A histidine projects from a helix near the amino terminus of the target, the YhgA-like transposase from Leptospira. Beside it lies a hydrophobic patch, with acidic side chains farther along. The binder is a three-helix miniprotein of 69 residues. All structures and binding effects described here are computed, not measured.

Target sequence: MTNPHDRLIRETLQDKEDAISFFKYNLPKNVQDLLDLNGLELSQSSFISENLKEEQTDLLFQIPLKSGEKTNVYLLFEHKSYLDDSVFSQLLGYISAIYKSQYKADKKYSVVIPFVFYHGEKSWTLGSNFKDRFVFSKNEEEVFKKYIPDFELEFFDLSKVDLN

Starting binder: MPLLNFIAMLFRKSKDRSEKLDKKVDKFVDAVEEYYEKASEDPEKYGKKVYKAGREVLEEREKIRAARQ

The two are predicted to dock like this:
């Protein structure tokens, strides 16, 4: 059974006004400044279920840039009470599926921002970049780093949030 | 701040207001407080109570919006 809290936040964020408020509190300022949050649209969650596992733990938002280009924000809701490195490969799969769908529909790509909603009791300590999951000697890193499809997570860590 | 208190904050900031909605938000906050107090005893039971109370807020807010249109 899906975690009731993750289900509730997912259902709450399907509301446009709640999602806008969420992103105003949680996206980095420099990212927020480029987005027209009032133009936020929720993409069909069935797209994600059809291409990936049937968990329905994630939402895909399409948010216009102020310049007029579209930006996709992908939220992955995990009920993590522990640190789980496998989230990176899960997100890589989602990001790939989203890009494939964009190209099929539009013949071009729009940026995808993977957003992790961590609500474990301990602070998240795994870092935010996929490339840092690999264990290399320094020499191996220099040779292989260009073959890593790196990305960086945007991250909401409730263990550190003060909402006063 | 725990996830459930964050959700309560979103509910309190709703632009859609009514006395009935406010009471349902209060009920949700009470369920959240009970969850943090008692969930170690039965996490599934108290988690379901919180979820049900939260769903009632979401549903009431949709009724307000439907009536507004």
């Amino acid at each position: 059974m899906t975690n009731p809290h993750d289900r509730l936040i997912r259902e709450t964020l399907q509301d446009k006004e709640d999602a806008i408020s969420f992103f105003k509190y949680n996206l980095p300022k420099n990212v927020q400044d480029l987005l027209d949050l009032n133009g936020l649209e929720l993409s069909q969650s069935s797209f994600i279920s059809e291409n990936l596992k049937e968990e329905q733990t994630d939402l895909l938002f399409q948010i216009p840039l102020k310049s007029g280009e579209k930006t996709n924000v992908y939220l992955l809701f995990e009920h993590k009470s522990y640190l789980d490195d496998s989230v990176f490969s899960q997100l890589l799969g989602y990001i790939s599926a989203i890009y494939k769908s964009q190209y099929k529909a539009d013949k071009k790509y729009s940026v995808v921002i993977p957003f992790v909603f961590y609500h474990g009791e301990k602070s998240w300590t795994l870092g935010s970049n996929f490339k840092d999951r690999f264990v290399f000697s320094k020499n191996e890193e220099e040779v292989f780093k260009k073959y890593i499809p790196d990305f960086e997570l945007e991250f909401f860590d409730l263990s550190k949030v003060d909402l006063n | 701040m725990p996830l459930l208190n964050f959700i309560a904050m979103l509910f309190r900031k709703s632009k859609d207001r009514s006395e009935k909605l406010d009471k349902k938000v209060d009920k949700f906050v009470d369920a959240v407080e009970e969850y943090y107090e008692k969930a170690s005893e039965d996490p599934e039971k108290y988690g379901k109570k919180v979820y049900k109370a939260g769903r009632e807020v979401l549903e009431e807010r949709e009724k307000i919006r439907a009536a507004r249109q």

Each trial alters the parent, the best design so far. Changed residues always belong to the binder, and the partners they touch belong to the target.

The first trial combines Leu4Phe and Arg61Phe. In the parent, Leu4 rests against target His5, and Arg61 forms a salt bridge with Asp18. Predicted binding falls steeply. No reliable binding arrangement emerges. Phenylalanine cannot pair with a carboxylate, although added bulk beside His5 could also be responsible.

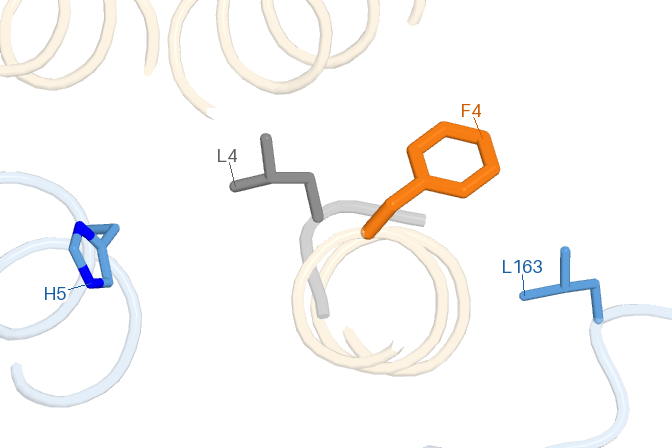
Leu4Phe near target His5 and Leu163, with the old side chain gray, the new one orange and target residues blue. Each close-up shows one of several predicted models, with close polar atoms joined by dashes; the description keeps to bonds found in a majority of the models.

The second trial makes Phe6Ala, Gly47Lys, Tyr51Glu and Arg65Lys. Phe6 covers target Ile9 and Phe22, Gly47 grazes Pro4, and Arg65 pairs with Asp15 and Glu17. Tyr51 lies across Arg7, Leu8 and Glu11, hydrogen-bonding to the last. The variant is dropped as a far weaker predicted binder. Its placement is uncertain, plausibly because two aromatic rings disappear and a negative charge arrives near Glu11.

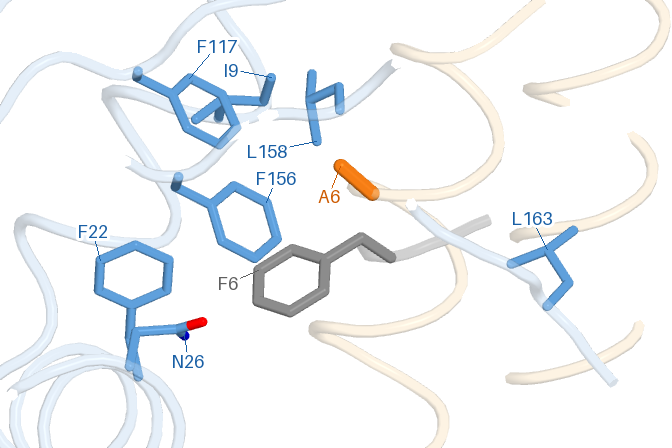
Phe6Ala among target Ile9, Phe22, Phe117 and Phe156.

The third trial introduces Leu3Ile, Phe6Leu, Asp16Lys and Gly47Asp. Leu3 nestles among target His5, Ile9, Phe117 and Leu158, while Asp16 sits near the like-charged Glu17. On this prediction, the changes weaken binding. Lys16 gains a salt bridge to Glu17 and Asp47 a hydrogen bond to His5. However, Ile3 loses Phe117, and Leu6 trades Ile9 for Phe156. Poorer hydrophobic packing may outweigh the polar gains.

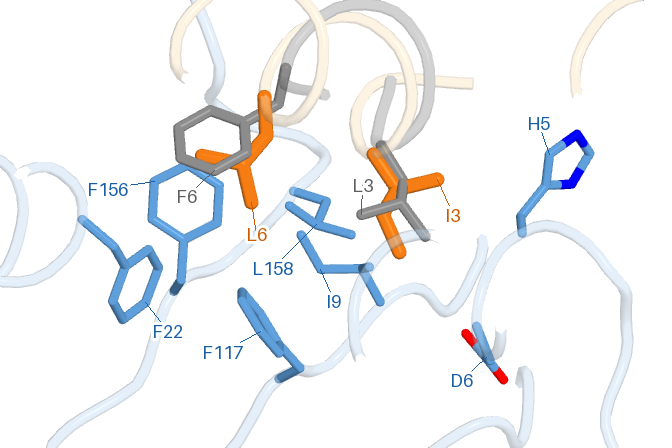
Leu3Ile and Phe6Leu beside target Ile9, Phe22, Phe117 and Phe156.

The fourth trial tests Met1Gln, Leu4Phe, Phe11Val and Arg65Tyr. Met1 contacts target Val161 and Leu163 and makes a backbone hydrogen bond with Leu158; Phe11 brushes Thr12. The parent is predicted to remain much the better binder. The variant cannot be placed with confidence. Glutamine probably suits Met1's nonpolar surroundings poorly, and tyrosine lacks Arg65's charge.

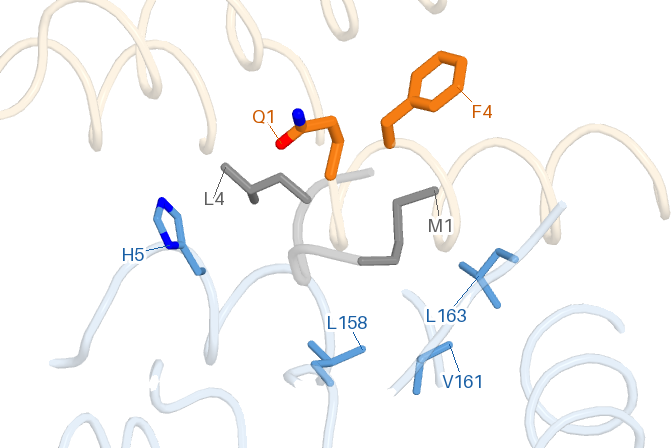
Met1Gln and Leu4Phe, overlaid on the parent's pose, near target His5, Leu158, Val161 and Leu163.

The fifth trial brings Phe6Tyr, Ile7Tyr, Met9Asp and Tyr35His. Ile7 fits against target Leu8 and Ile9, Met9 against Tyr25, and Tyr35 against His5. The target is expected to find this a much looser partner. No dependable complex results. Crowding at position 7 or a charge at position 9 are possible causes, but the changes cannot be separated.

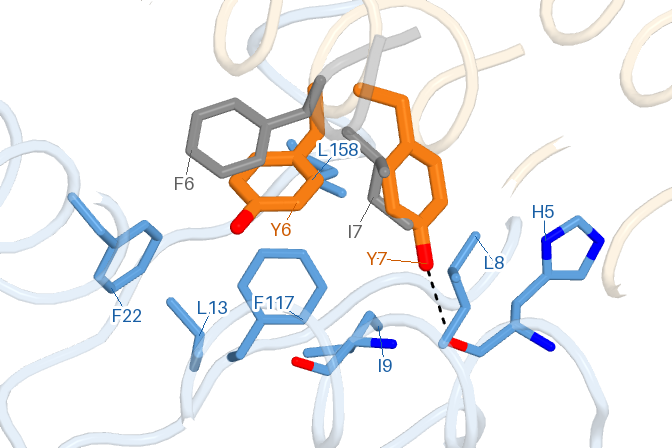
Phe6Tyr and Ile7Tyr near target Leu8, Ile9, Phe22 and Phe117.

The sixth trial pairs Lys13Arg with Arg65Gly. Lys13 only skims target Tyr25, whereas Arg65 bridges Asp15 and Glu17. This amounts to a large loss of predicted binding. Neither new residue holds a steady contact. Arg65Gly is the likelier cause, since it removes the salt bridges and glycine tends to destabilize helices.

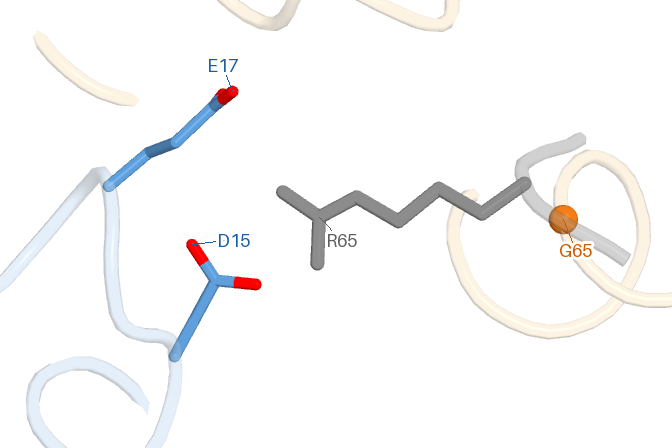
Arg65Gly opposite target Asp15 and Glu17.

The seventh trial makes Gly47Met and Leu58Asn. Gly47 lies at the edge of target Pro4, and Leu58 leans on Glu11 and Thr12. Computed binding drops sharply. Met47 gains packing with Pro4 and His5, but Asn58 leaves both former partners and merely grazes Asp18. Position 58 seems to need a nonpolar side chain, though methionine could also be intruding.

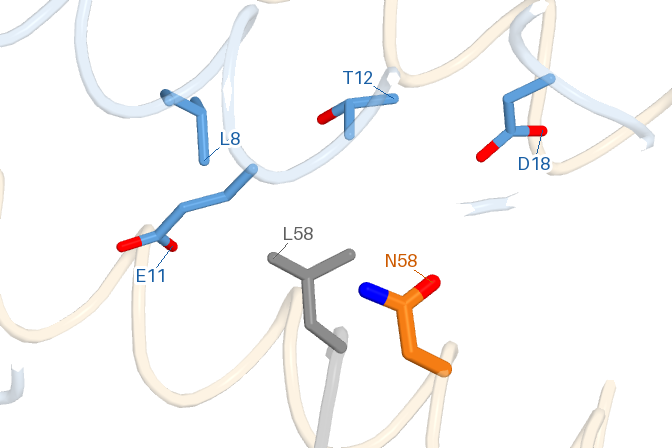
Leu58Asn near target Glu11, Thr12 and Asp18.

The eighth trial combines Leu3Val, Leu4Met, Phe11Arg and Lys15Glu. Both leucines touch target His5, while Phe11 and Lys15 lightly contact Thr12 and Glu17, respectively. The variant is set aside, with far poorer predicted binding. Its position is unresolved. Valine may be too short for the hydrophobic patch, and Glu15 may repel target Glu17.

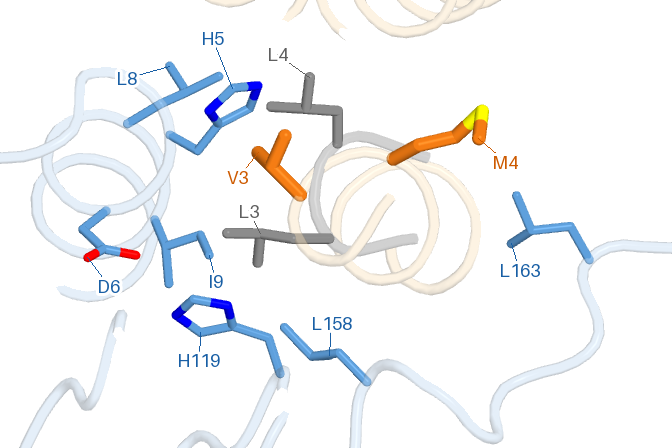
Leu3Val and Leu4Met near target His5, Ile9 and Leu158.

The ninth trial joins Phe6Tyr to Lys13Gln. Phe6 lies on target Ile9 and Phe22, and Lys13 at the fringe of Tyr25. On this prediction, binding strengthens, and the variant becomes the parent. Tyr6 leaves Phe22 but keeps Ile9 and reaches Phe117, Phe156, Leu158 and Leu163. Binder Leu3 adds target His119, while Gln13 has no lasting partner. The ring's broader packing probably explains the gain, which suggests that the fifth trial suffered from its other changes.

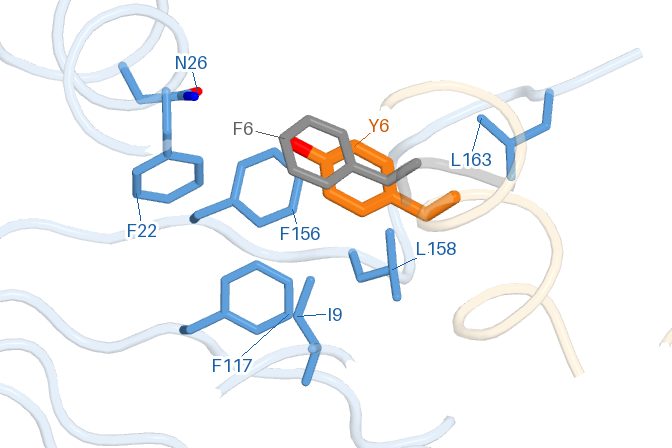
Phe6Tyr among target Ile9, Phe22, Phe117, Phe156, Leu158 and Leu163.

The tenth trial makes Leu3Ile, Met9Asn, Leu10Ile and Glu62Asp. Leu3 sits in the hydrophobic patch, Met9 now grazes target Leu163, Leu10 grazes Ile9 and Thr12, and Glu62 neighbors Asp15. The parent keeps a wide lead in predicted binding. The variant has no convincing pose. Isoleucine branches nearer the backbone than leucine does, which may spoil the first helix's fit.

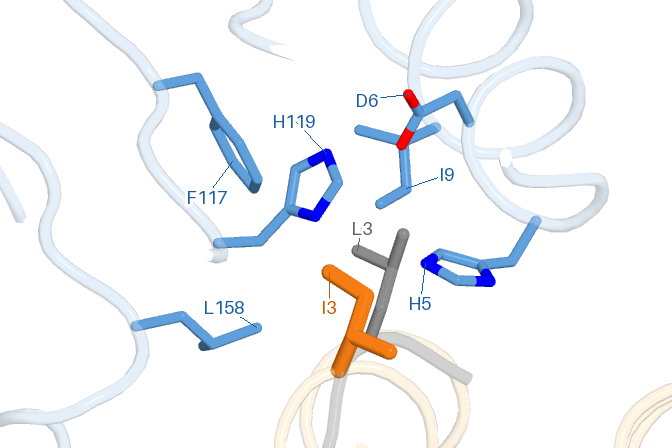
Leu3Ile near target His5, Ile9, Phe117, His119 and Leu158.

The eleventh trial introduces Asn5Asp, Phe11Leu, Arg17Lys and Ser40Gly. Asn5 and Phe11 just reach target Leu163 and Thr12, respectively; Arg17 and Ser40 have no regular partner. The target is predicted to find this a tighter partner, and it becomes the parent. Among the new residues, only Leu11 keeps even a light contact, with Thr12. Binder Met1, however, now makes backbone hydrogen bonds with both Leu158 and Val161, while Tyr6 loses Leu163. Better seating of the binder's amino terminus may help, but the contacts do not reveal which change matters.

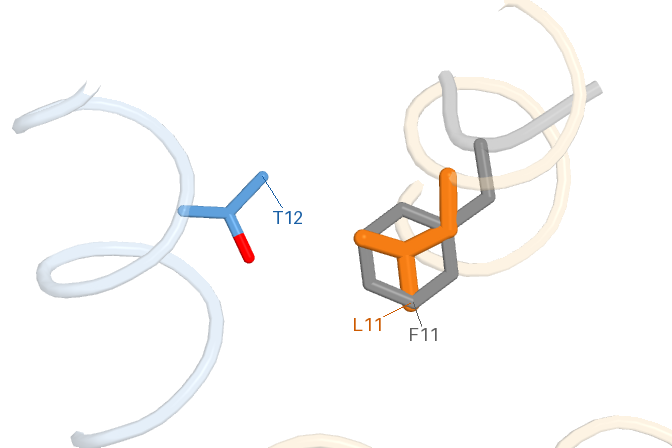
Phe11Leu beside target Thr12.

The twelfth trial tests Leu3Phe, Ile7Met, Gly47Leu and Tyr51Asn. Leu3 and Ile7 flank target Ile9, Gly47 skims Pro4 and His5, and Tyr51 spans Pro4, Arg7, Leu8 and Glu11. The result is a major setback for predicted binding. No trustworthy arrangement appears. Asparagine cannot supply tyrosine's broad surface, and the other changes may overfill their spaces.

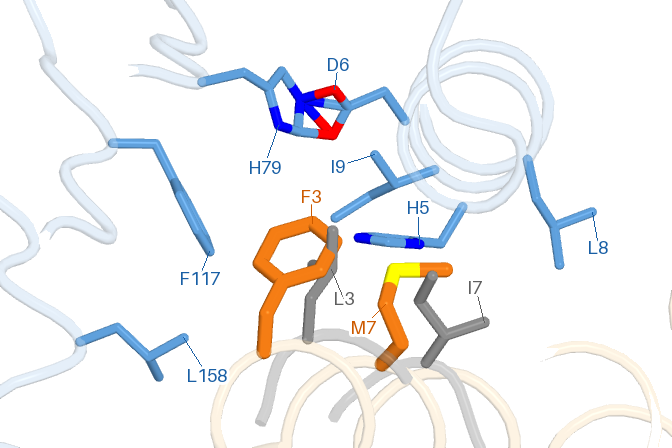
Leu3Phe and Ile7Met near target His5, Leu8, Ile9 and Phe117.

The thirteenth trial combines Leu3Phe, Ile7Phe, Leu10Lys and Arg55Ala. Leu3 and Ile7 meet the hydrophobic patch, Leu10 rests on target Thr12, and Arg55 pairs with Glu11. Modelled binding declines steeply. The complex is poorly defined, perhaps because bulky rings crowd the patch while alanine gives up a salt bridge.

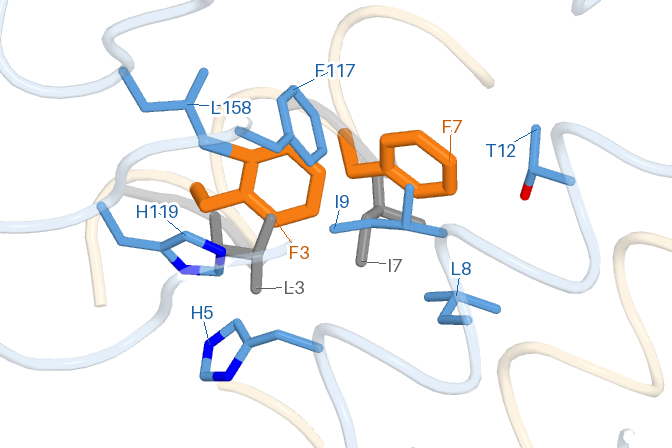
Leu3Phe and Ile7Phe near target Leu8, Ile9, Phe117 and Leu158.

The fourteenth trial pairs Leu3Ile with Gly47Asp. Both original residues adjoin target His5, Leu3 closely and Gly47 lightly. The variant is rejected as a much poorer predicted binder. It finds no secure placement. Both changes also appeared in the third trial, strengthening the suspicion that at least one is unfavorable.

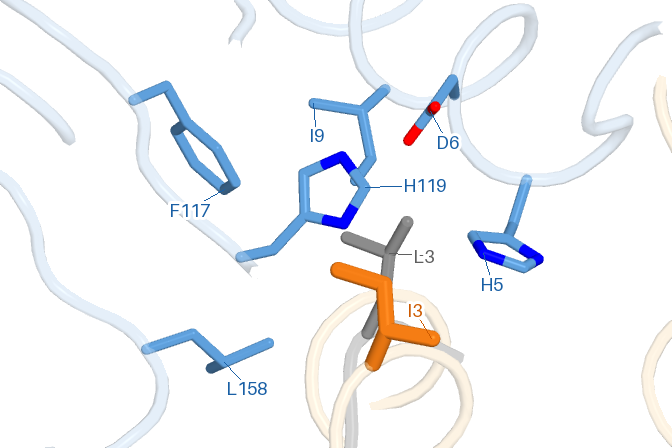
Leu3Ile beside target His5, Ile9 and Phe117.

The fifteenth trial makes Ile7Leu and Arg61Asp. Ile7 contacts target Leu8 and Ile9, and Arg61 pairs with Asp18. On this prediction, binding becomes far weaker. The pose is uncertain. Reversing the charge opposite Asp18 is the readier explanation, although leucine's different shape may contribute.

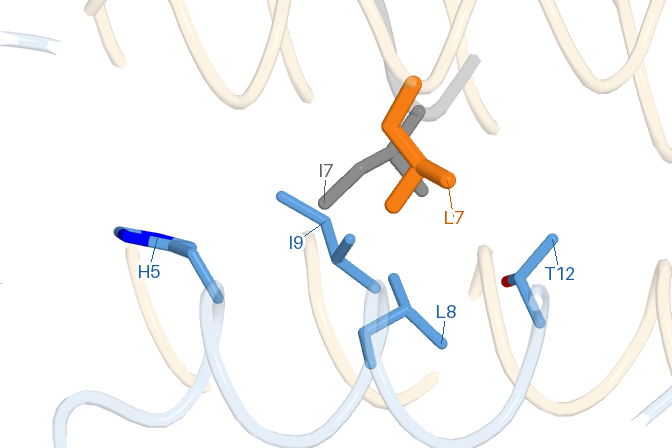
Ile7Leu near target Leu8 and Ile9.

The sixteenth trial combines Ile7Leu with Tyr51Trp, Arg55Tyr and Arg61Tyr. Ile7 and Tyr51 share target Leu8, Tyr51 and Arg55 both engage Glu11, and Arg61 engages Asp18. The parent is expected to bind far better. No reliable complex is obtained. Aromatic rings probably cannot replace the arginines' attraction to this acidic surface.

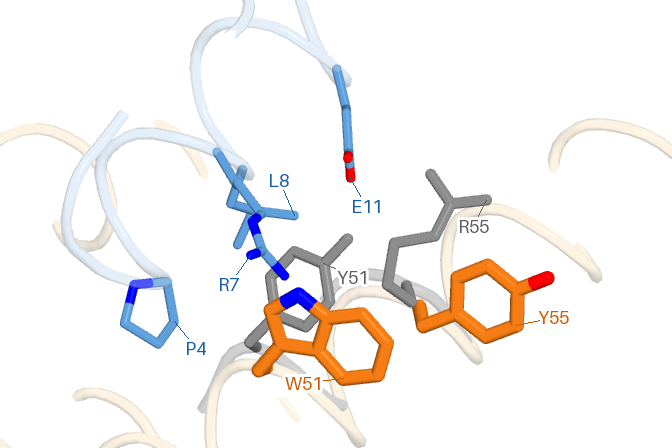
Tyr51Trp and Arg55Tyr, overlaid on the parent's pose, near target Pro4, Arg7, Leu8 and Glu11.

The seventeenth trial makes Met1Phe, Leu4Phe, Lys15Gln and Gly47Glu. Met1 holds target Leu158, Val161 and Leu163, Leu4 and Gly47 border His5, and Lys15 grazes Glu17. The target is predicted to find this a far looser partner. Phe4 retains His5 and Glu47 presses against Pro4 and His5, but binder Tyr35 loses His5. Neither Phe1 nor Gln15 keeps a steady contact. Release of the amino terminus, perhaps with crowding around His5, is the likely cost.

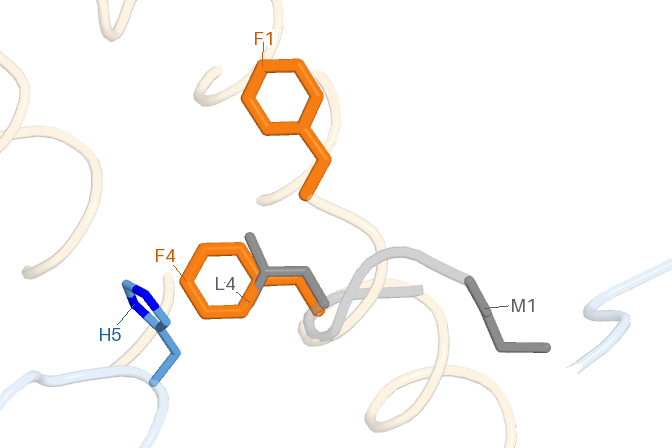
Met1Phe and Leu4Phe, with the parent overlaid on the new pose, and target His5.

The best design overall comes from the eleventh trial. It carries Phe6Tyr and Lys13Gln together with Asn5Asp, Phe11Leu, Arg17Lys and Ser40Gly, has a confidently modelled interface, and is predicted to bind better than the starting design.

Final binder: MPLLDYIAMLLRQSKDKSEKLDKKVDKFVDAVEEYYEKAGEDPEKYGKKVYKAGREVLEEREKIRAARQ

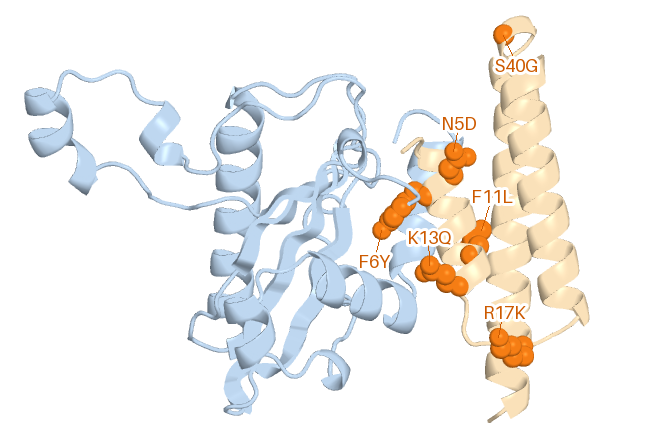
The final complex, with the target pale blue, the binder pale orange and side chains differing from the start as orange spheres.

For this target, the predictions favor a closely fitted hydrophobic first helix. Binder Met1 secures the end against target Leu158 and Val161, Leu3 and Tyr6 cover Ile9, Phe117 and Leu158, and Ile7 meets Leu8 and Ile9. Binder Leu4 and Tyr35 flank target His5. On the third helix, the predictions favor tyrosine at 51 for packing and hydrogen bonding, leucine at 58, and arginines at 55, 61 and 65 facing target Glu11, Asp18 and the Asp15–Glu17 pair. They argue against reshaping binder residues 3 and 7, enlarging Leu4 or Gly47, and removing those arginines. Because every trial combines changes, each preference remains an inference.